Designing a minibinder against a bacterial synthase

The target was bacterial 2-succinyl-5-enolpyruvyl-6-hydroxy-3-cyclohexene-1-carboxylate synthase.

Target sequence: MNSILAQRVIQELKQLSITDVIVCPGGRSIPLVFQLEEEKGLQTYYWFEERSAAFFALGRSRVTEKPVAVVTTSGTAAGELLPAAMEAYYSGVPLLLITSDRPRKMRGTGSPQTTDQTGLFHKHIVFELDVESGEIFTLSDWSLRGPAHLNVCFEEEHILS

Starting binder sequence: MSEKNRETLEEARDTLEEVIGFLLGNPEVQAYFSDMDPPATLAYILGMILVVIEKEEAAAANN

Folding the sequences together gives this model.
Amino acid sequence: MNSILAQRVIQELKQLSITDVIVCPGGRSIPLVFQLEEEKGLQTYYWFEERSAAFFALGRSRVTEKPVAVVTTSGTAAGELLPAAMEAYYSGVPLLLITSDRPRKMRGTGSPQTTDQTGLFHKHIVFELDVESGEIFTLSDWSLRGPAHLNVCFEEEHILS
Amino acid sequence: MSEKNRETLEEARDTLEEVIGFLLGNPEVQAYFSDMDPPATLAYILGMILVVIEKEEAAAANN
């Protein structure tokens, strides 16, 4: 289930001709990172600090004039992307912020790492999706004239396989 | 691009990577720049420089 969702995300990246992905490793993003490592034609940059990772991606996108993706885990790590999102919004740069999340049903339960990541960027985003396994989605409605947020909810592998 | 300018960009790349790594590894030094974000600013510039270098390498490979 998680691998199928990760493959769908990668298919959408390829549909947008995204070749650059900046990855901040974390436990929740593991399914996506495994798929990224198997995908030829994608350039993956590993970066351990989220705030500067997003600005690295912004710099690349500014010069290529093509979308660039940043992948991070959940919680406070996702919040570190806000400064770059604000910059991309006012500059019209196509920065794609991919945040990994727990199952949607876990929101508001008080479980560890259940911080609501939807709406995290508030008004500083031009396109936003919140997706989980089995949903049909596309990034094709993103204007590429500002940042986008894709929140990807992976299943807990040992609870409900 | 001239060989000299290409070498200068590559030296800038190496220096930026070292400074970014140093700052990220030393939060107490970063604290002196609380209103600024030197790692983010330098990473932004590094991203731009790397694209220029990559374009030059691709052009040379096609000749």
């Amino acid at each position: 289930m998680n691998s199928i969702l990760a493959q769908r995300v990668i298919q959408e990246l390829k549909q947008l001709s995204i070749t650059d992905v900046i990855v901040c490793p974390g436990g929740r993003s593991i399914p996506l990172v495994f798929q990224l490592e198997e995908e030829k034609g994608l350039q993956t940059y590993y970066w351990f600090e989220e705030r500067s990772a997003a600005f690295f991606a912004l710099g690349r996108s500014r010069v290529t004039e093509k979308p660039v993706a940043v992948v991070t885990t959940s919680g406070t790590a996702a919040g570190e992307l806000l400064p770059a999102a604000m910059e991309a919004y006012y500059s019209g740069v196509p920065l794609l912020l991919i945040t990994s999340d727990r199952p949607r049903k876990m929101r508001g339960t008080g479980s560890p790492q259940t911080t609501d990541q939807t709406g995290l960027f508030h008004k500083h985003i031009v396109f936003e999706l919140d997706v989980e396994s089995g949903e049909i989605f596309t990034l094709s409605d993103w204007s590429l004239r500002g940042p986008a947020h894709l929140n990807v909810c992976f299943e807990e592998e040992h609870i409900l396989s | 691009m001239s060989e000299k300018n290409r070498e200068t960009l590559e030296e800038a790349r190496d220096t930026l990577e070292e400074v970014i790594g140093f700052l990220l590894g030393n939060p107490e030094v970063q604290a002196y720049f609380s209103d600024m974000d030197p790692p983010a600013t330098l990473a932004y510039i590094l991203g731009m420089i790397l694209v220029v270098i990559e374009k030059e390498e691709a052009a040379a490979a096609n000749n």

All structures were modelled, and every binding outcome is a prediction drawn from the modelled interface rather than a measurement.

The first design combined T41E, L50N and K55R. In the binder's third helix, Thr41 made no lasting target contact, Leu50 lay against target Phe56, and Lys55 grazed target Val63. With these mutations, the binder was expected to bind more tightly, and it became the parent sequence. Asn50 kept the Phe56 contact and added a hydrogen bond to target Arg60, suggesting that a small amide suits this partly polar site. Binder Tyr44 also settled against target Arg62, while Glu41 and Arg55 made little or no contact.

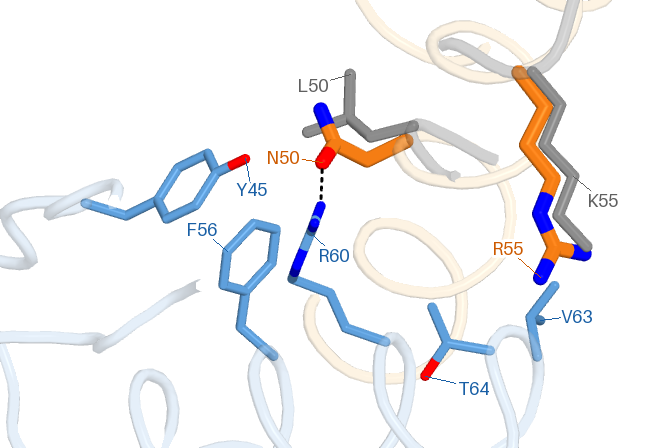
L50N and K55R near target Phe56, Arg60, Val63 and Thr64, with old side chains gray, new ones orange and target residues blue. Only one of the repeated predictions is pictured each time, with dashes for its possible hydrogen bonds; the text counts only contacts that most of the models share.

Next came L46M, V51L and R55V. Binder Leu46 had rested on target Trp47 and Phe56, Val51 on target Arg60, Val63 and Thr64, and Arg55 had brushed the last two. The predicted outcome was weaker binding. Met46 and Leu51 kept the same partners, whereas Val55 lost touch with the target. The longer side chains may have fitted less neatly, though the contacts did not single out a cause.

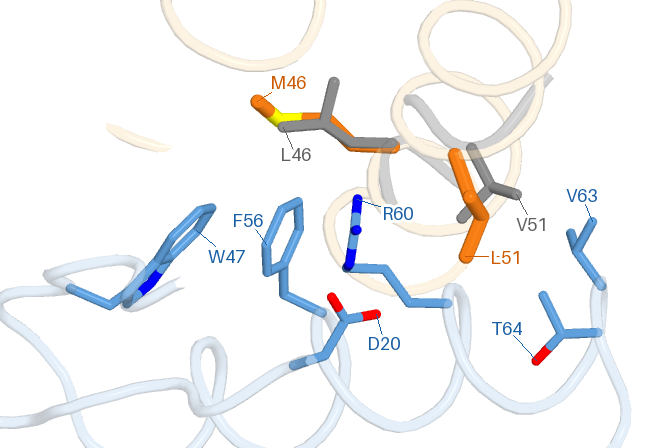
V51L and L46M beside target Trp47, Phe56, Arg60, Val63 and Thr64.

Y44I, G47N and R55L also altered the third helix. Binder Tyr44 had covered target Phe55, Leu58, Gly59 and Arg62 and hydrogen-bonded to Arg62, while Gly47 sat close to target Phe56, Gly59 and Arg60. The predicted effect was much weaker binding, and no reliable complex emerged. Isoleucine lacks tyrosine's broad ring and hydroxyl, and asparagine may have crowded the space that glycine left open.

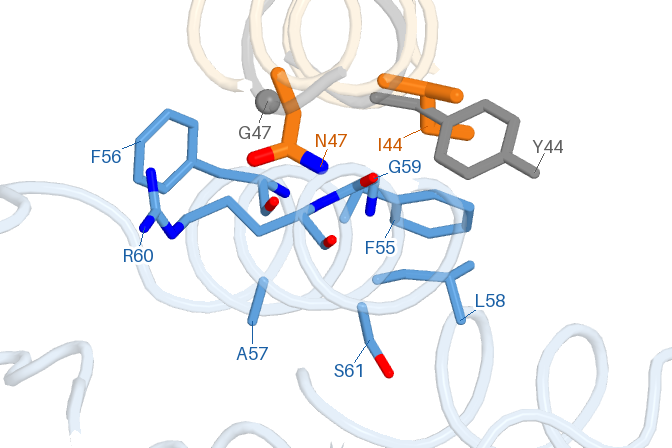
Y44I and G47N laid onto the parent pose, along target Phe55 to Ser61.

The following design carried L24Q, A43V and N50V. Leu24, in the binder's first helix, had touched target Glu49, Ala43 had nestled among target Trp47, Ser52 and Phe56, and Asn50 had bonded to Arg60. These mutations were predicted to reduce affinity. Gln24 only skimmed target Ser52, Val43 kept its neighbours, and Val50 reached Phe56 but could not hydrogen-bond to Arg60. The lost contacts and the added bulk at position 43 could each have contributed.

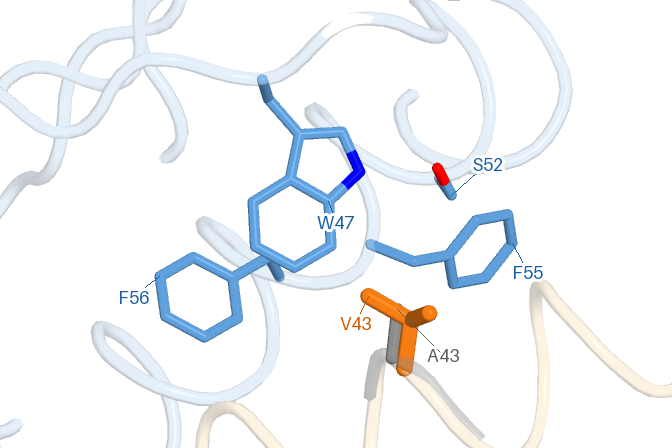
A43V among target Trp47, Ser52, Phe55 and Phe56.

I20T, A40M and E54M were then made together. Binder Ile20 had grazed target Trp47, Ala40 had met target Phe55, and Glu54 had formed a salt bridge with target Arg60 and a hydrogen bond with target Tyr45. The binder was expected to bind less tightly. Thr20 still grazed Trp47 and Met40 spread onto target Arg51 and Ser52, but binder Tyr44 lost its hold on Phe55, and Met54 made neither polar bond. The wider reach of Met40 apparently did not offset these losses.

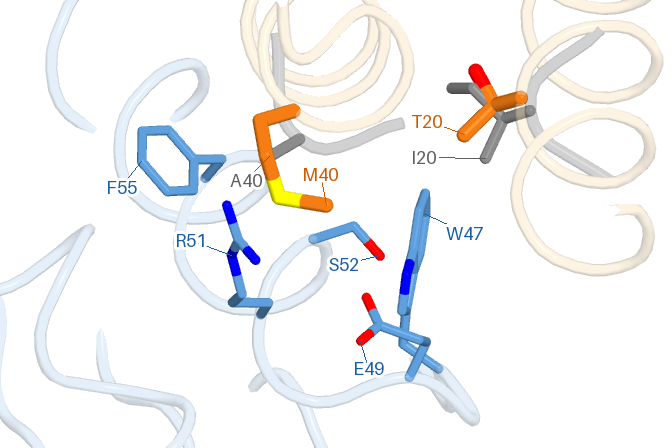
A40M and I20T near target Trp47, Arg51, Ser52 and Phe55.

N50Q, V51I and E54Q made conservative changes to the binder residues contacting target Arg60. The computed outcome was worse than for the parent sequence. Gln50 and Ile51 preserved their contacts, and Gln54 hydrogen-bonded to target Tyr45 and Arg60, but the salt bridge was gone. A neutral amide probably pairs less well with arginine than a carboxylate does, although the extra bulk at positions 50 and 51 may also have mattered.

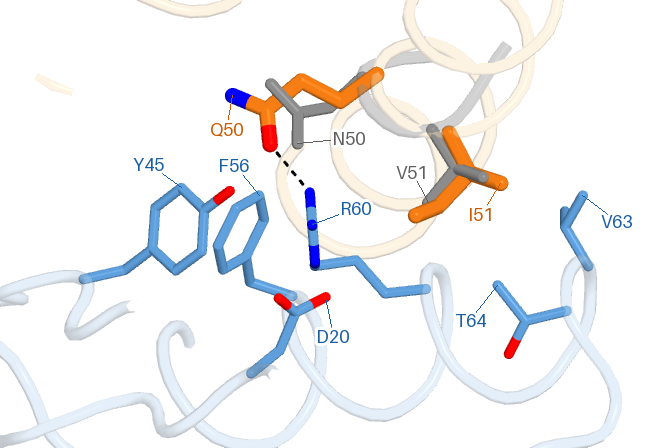
V51I and N50Q near target Tyr45, Phe56, Arg60, Val63 and Thr64.

Another design joined G47I, M48H and N50E. Binder Met48 had lain across target Gly59 and Val63, with Gly47 and Asn50 near Phe56 and Arg60. The expected result was a steep fall in binding strength, with no dependable placement of the binder. Isoleucine may have held the two helices apart, and polar histidine would be a poor replacement for methionine on a nonpolar patch.

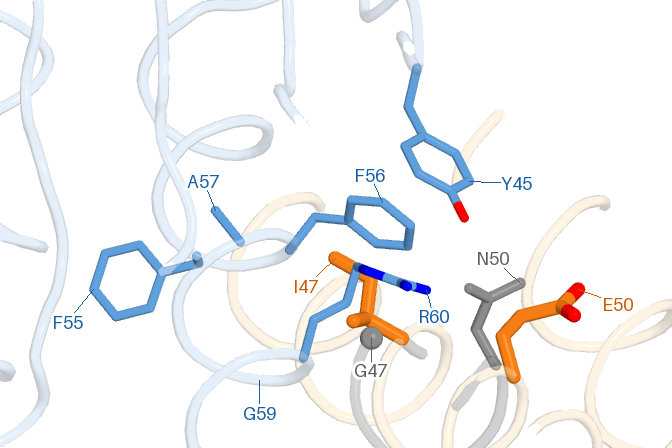
G47I and N50E on the parent pose, facing target Phe56, Gly59 and Arg60.

L24F, A40L and A43H enlarged binder residues that had touched target Glu49, Phe55, and the Trp47, Ser52 and Phe56 cluster, respectively. Incorporating them was predicted to reduce affinity sharply. The model gave no trustworthy arrangement, plausibly because the sites occupied by the two alanines had little room to spare.

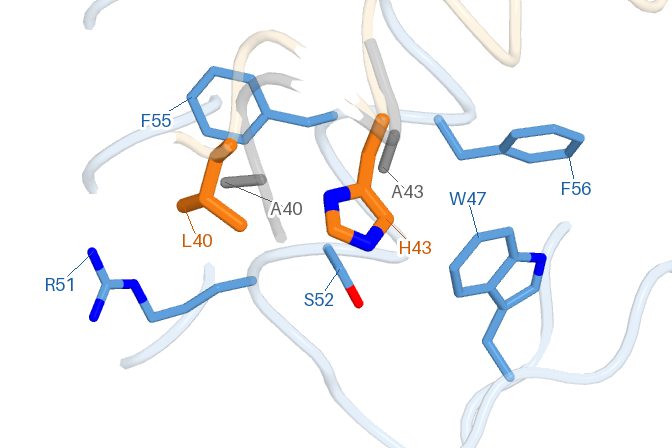
A43H and A40L beside target Trp47, Arg51, Ser52, Phe55 and Phe56.

The next mutations were I20P, D37N and E54A. Binder Ile20 had lightly touched target Trp47, while Asp37, in a loop, and Glu54 had formed salt bridges with target Arg51 and Arg60. The binder was expected to bind far less tightly, and its position became uncertain. Both negative charges were removed, and proline may also have disrupted the first helix.

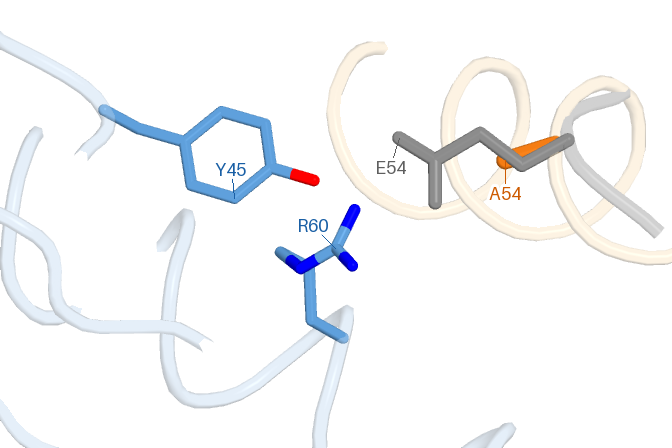
E54A on the parent pose, next to target Tyr45 and Arg60.

G47V, E54Y and R55T replaced the binder's glycine near target Gly59, its acidic partner for Arg60, and the arginine skimming Val63 and Thr64. The predicted outcome was much poorer binding, without a credible complex. Branched valine probably crowded the target helix, and tyrosine could not supply the charge of glutamate.

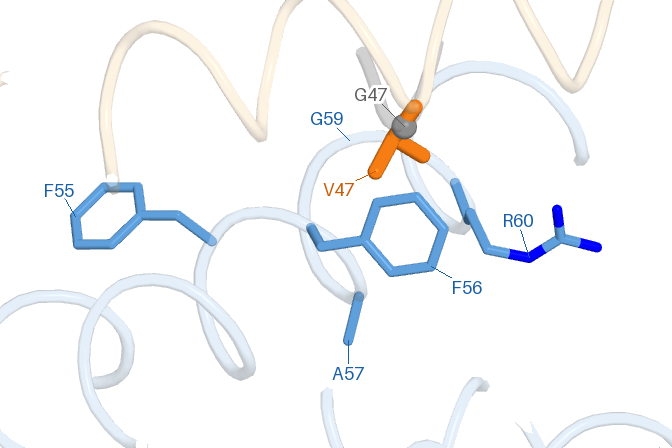
G47V on the parent pose, opposite target Phe55, Phe56, Ala57, Gly59 and Arg60.

D37E, L46F and V51Q followed. Binder Asp37 had paired with target Arg51, Leu46 had met Trp47 and Phe56, and Val51 had sat against Arg60, Val63 and Thr64. The modelled effect was far weaker binding, and no convincing binding mode was found. Glu37 retained the charge, so its extra length, the bulk of Phe46 or the polarity of Gln51 may have been responsible.

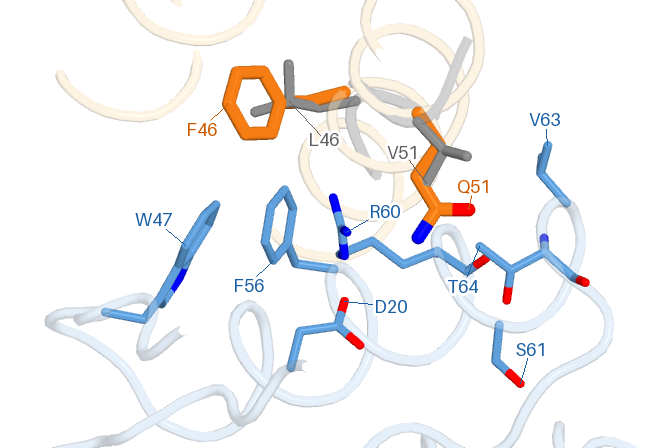
V51Q and L46F on the parent pose, near target Trp47, Phe56, Arg60, Val63 and Thr64.

P39W, G47E and N50Y changed a binder proline that brushed target Ser52, together with the glycine and asparagine near Phe56 and Arg60. They were predicted to lower affinity greatly, leaving the complex unresolved. All three added bulk, and every replacement of Gly47 had now accompanied this outcome, suggesting that the site has no room for a side chain.

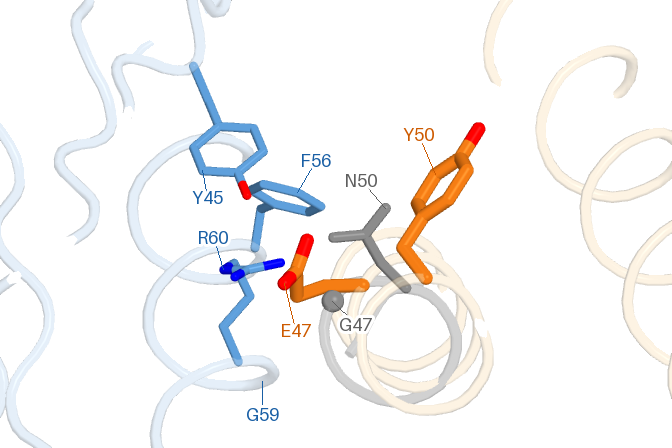
G47E and N50Y on the parent pose, by target Tyr45, Phe56, Gly59 and Arg60.

R6L, Q30L and S34G fell in the binder's first helix, second helix and following loop, where none of the original residues steadily touched the target. With them, the binder was expected to bind more tightly, and this design became the parent sequence. The new residues also stayed clear of the target, so contacts did not explain the gain. An effect on the binder's own fold was possible.

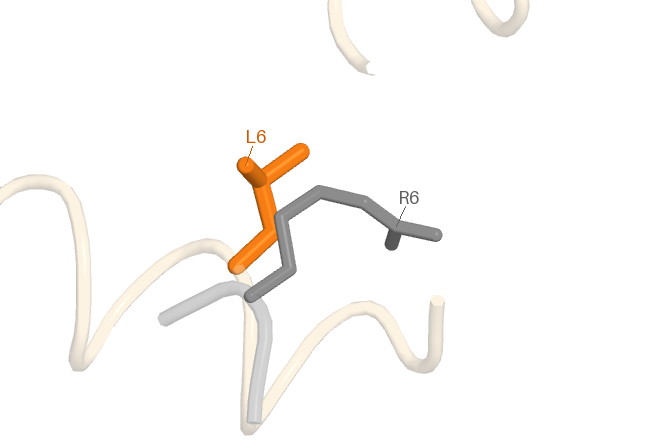
R6L, with no target residue close enough to be drawn.

The new parent received I20V, A43T and V52T. Binder Ile20 and Val52 had grazed target Trp47 and Val63, respectively, and Ala43 had rested against target Ser52 and Phe56. The computed outcome was far worse. Yet the light contacts persisted, Thr43 reached Trp47 and hydrogen-bonded to the backbone of Ser52, and binder Tyr44 gained a contact with target Glu87. These additions did not account for the drop, though threonine may have strained a site better suited to alanine.

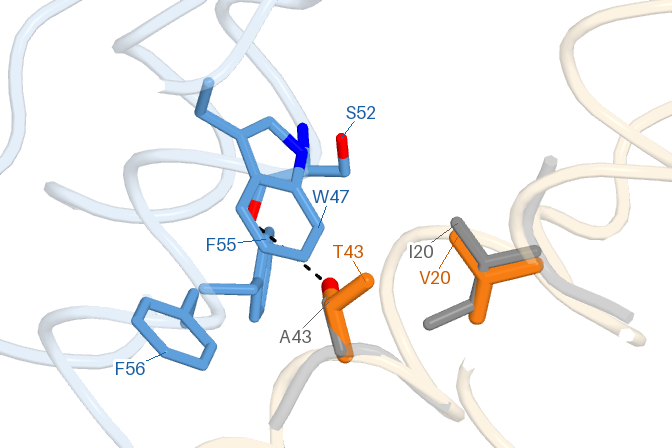
A43T and I20V near target Trp47, Ser52, Phe55 and Phe56.

A43V, Y44T and E54V altered the binder's alanine against target Ser52 and Phe56, its tyrosine bonded to Arg62, and its glutamate bonded to Tyr45 and Arg60. Binding was predicted to become much weaker, and the model could not place the binder reliably. Val43 had earlier been compatible with a defined complex, so losing the aromatic ring and the salt bridge probably added to the damage.

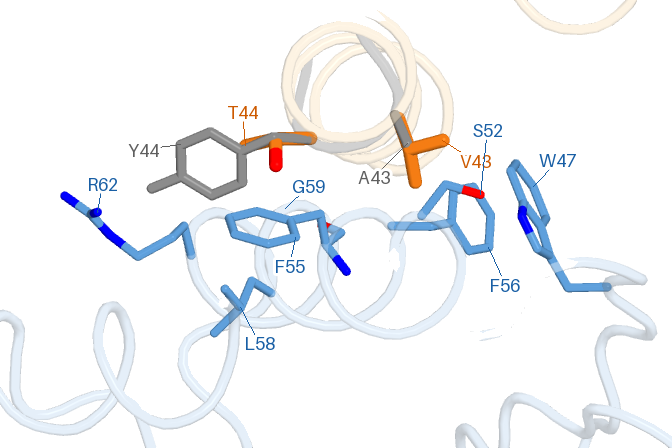
A43V and Y44T on the parent pose, near target Trp47, Ser52, Phe55, Phe56 and Arg62.

Y32K, M36E and I53V lay in the binder's second helix, the adjoining loop and the third helix, at positions without lasting target contacts. Incorporating them was predicted to boost affinity, and they were kept. None of the replacements engaged the target either. Exchanging two largely hydrophobic residues for charged ones may have suited the binder's surface, but the contacts offered no explanation.

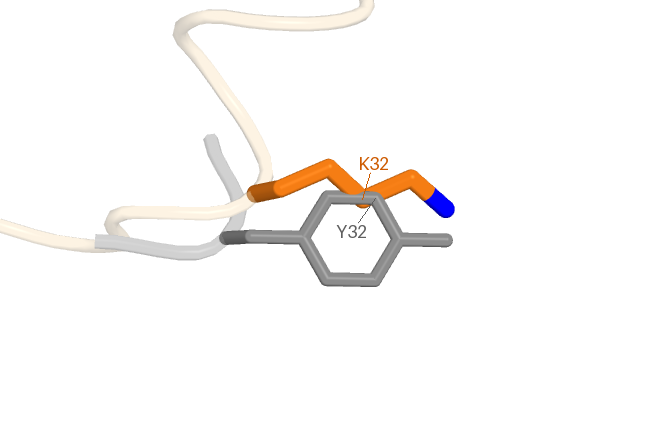
Y32K, with no target residue near enough to be shown.

This last design was the best overall, with a confidently modelled interface and far stronger predicted binding than the starting binder. It carried R6L, Q30L, Y32K, S34G, M36E, T41E, L50N, I53V and K55R.

Final binder sequence: MSEKNLETLEEARDTLEEVIGFLLGNPEVLAKFGDEDPPAELAYILGMINVVVEREEAAAANN

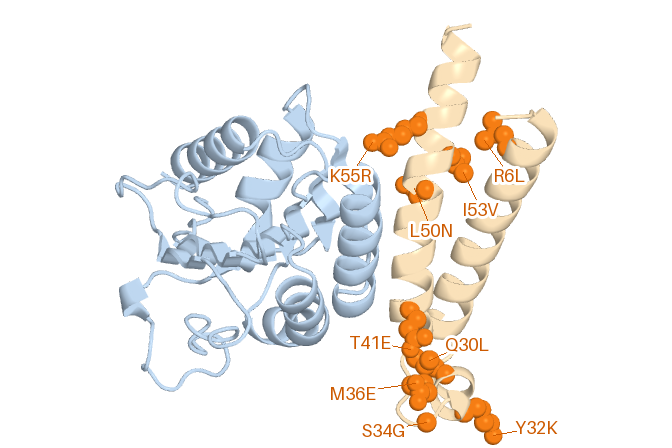
The final complex, with the target pale blue, the binder pale orange and side chains that differ from the start as orange spheres.

The predictions favor a binder helix lying closely along the target from Ser52 to Thr64, with acidic residues at either end: Asp37 for target Arg51, and Glu54 for target Arg60 and Tyr45. Between them, they favor the ring and hydroxyl of binder Tyr44 reaching from target Phe55 to Arg62, and the short amide of Asn50 beside target Phe56 and Arg60. Moderately sized nonpolar residues complete the interface, with binder Leu24 at target Phe48 and Glu49, Leu46 at Trp47 and Phe56, and Met48 and Val51 around Val63.

The predictions also favor keeping binder Ala40, Ala43 and especially Gly47 small. They argue against adding bulk there, neutralizing the acids or removing the tyrosine, while suggesting that positions away from the interface can offer gains. Because every design combined several mutations, each of these preferences remains an inference.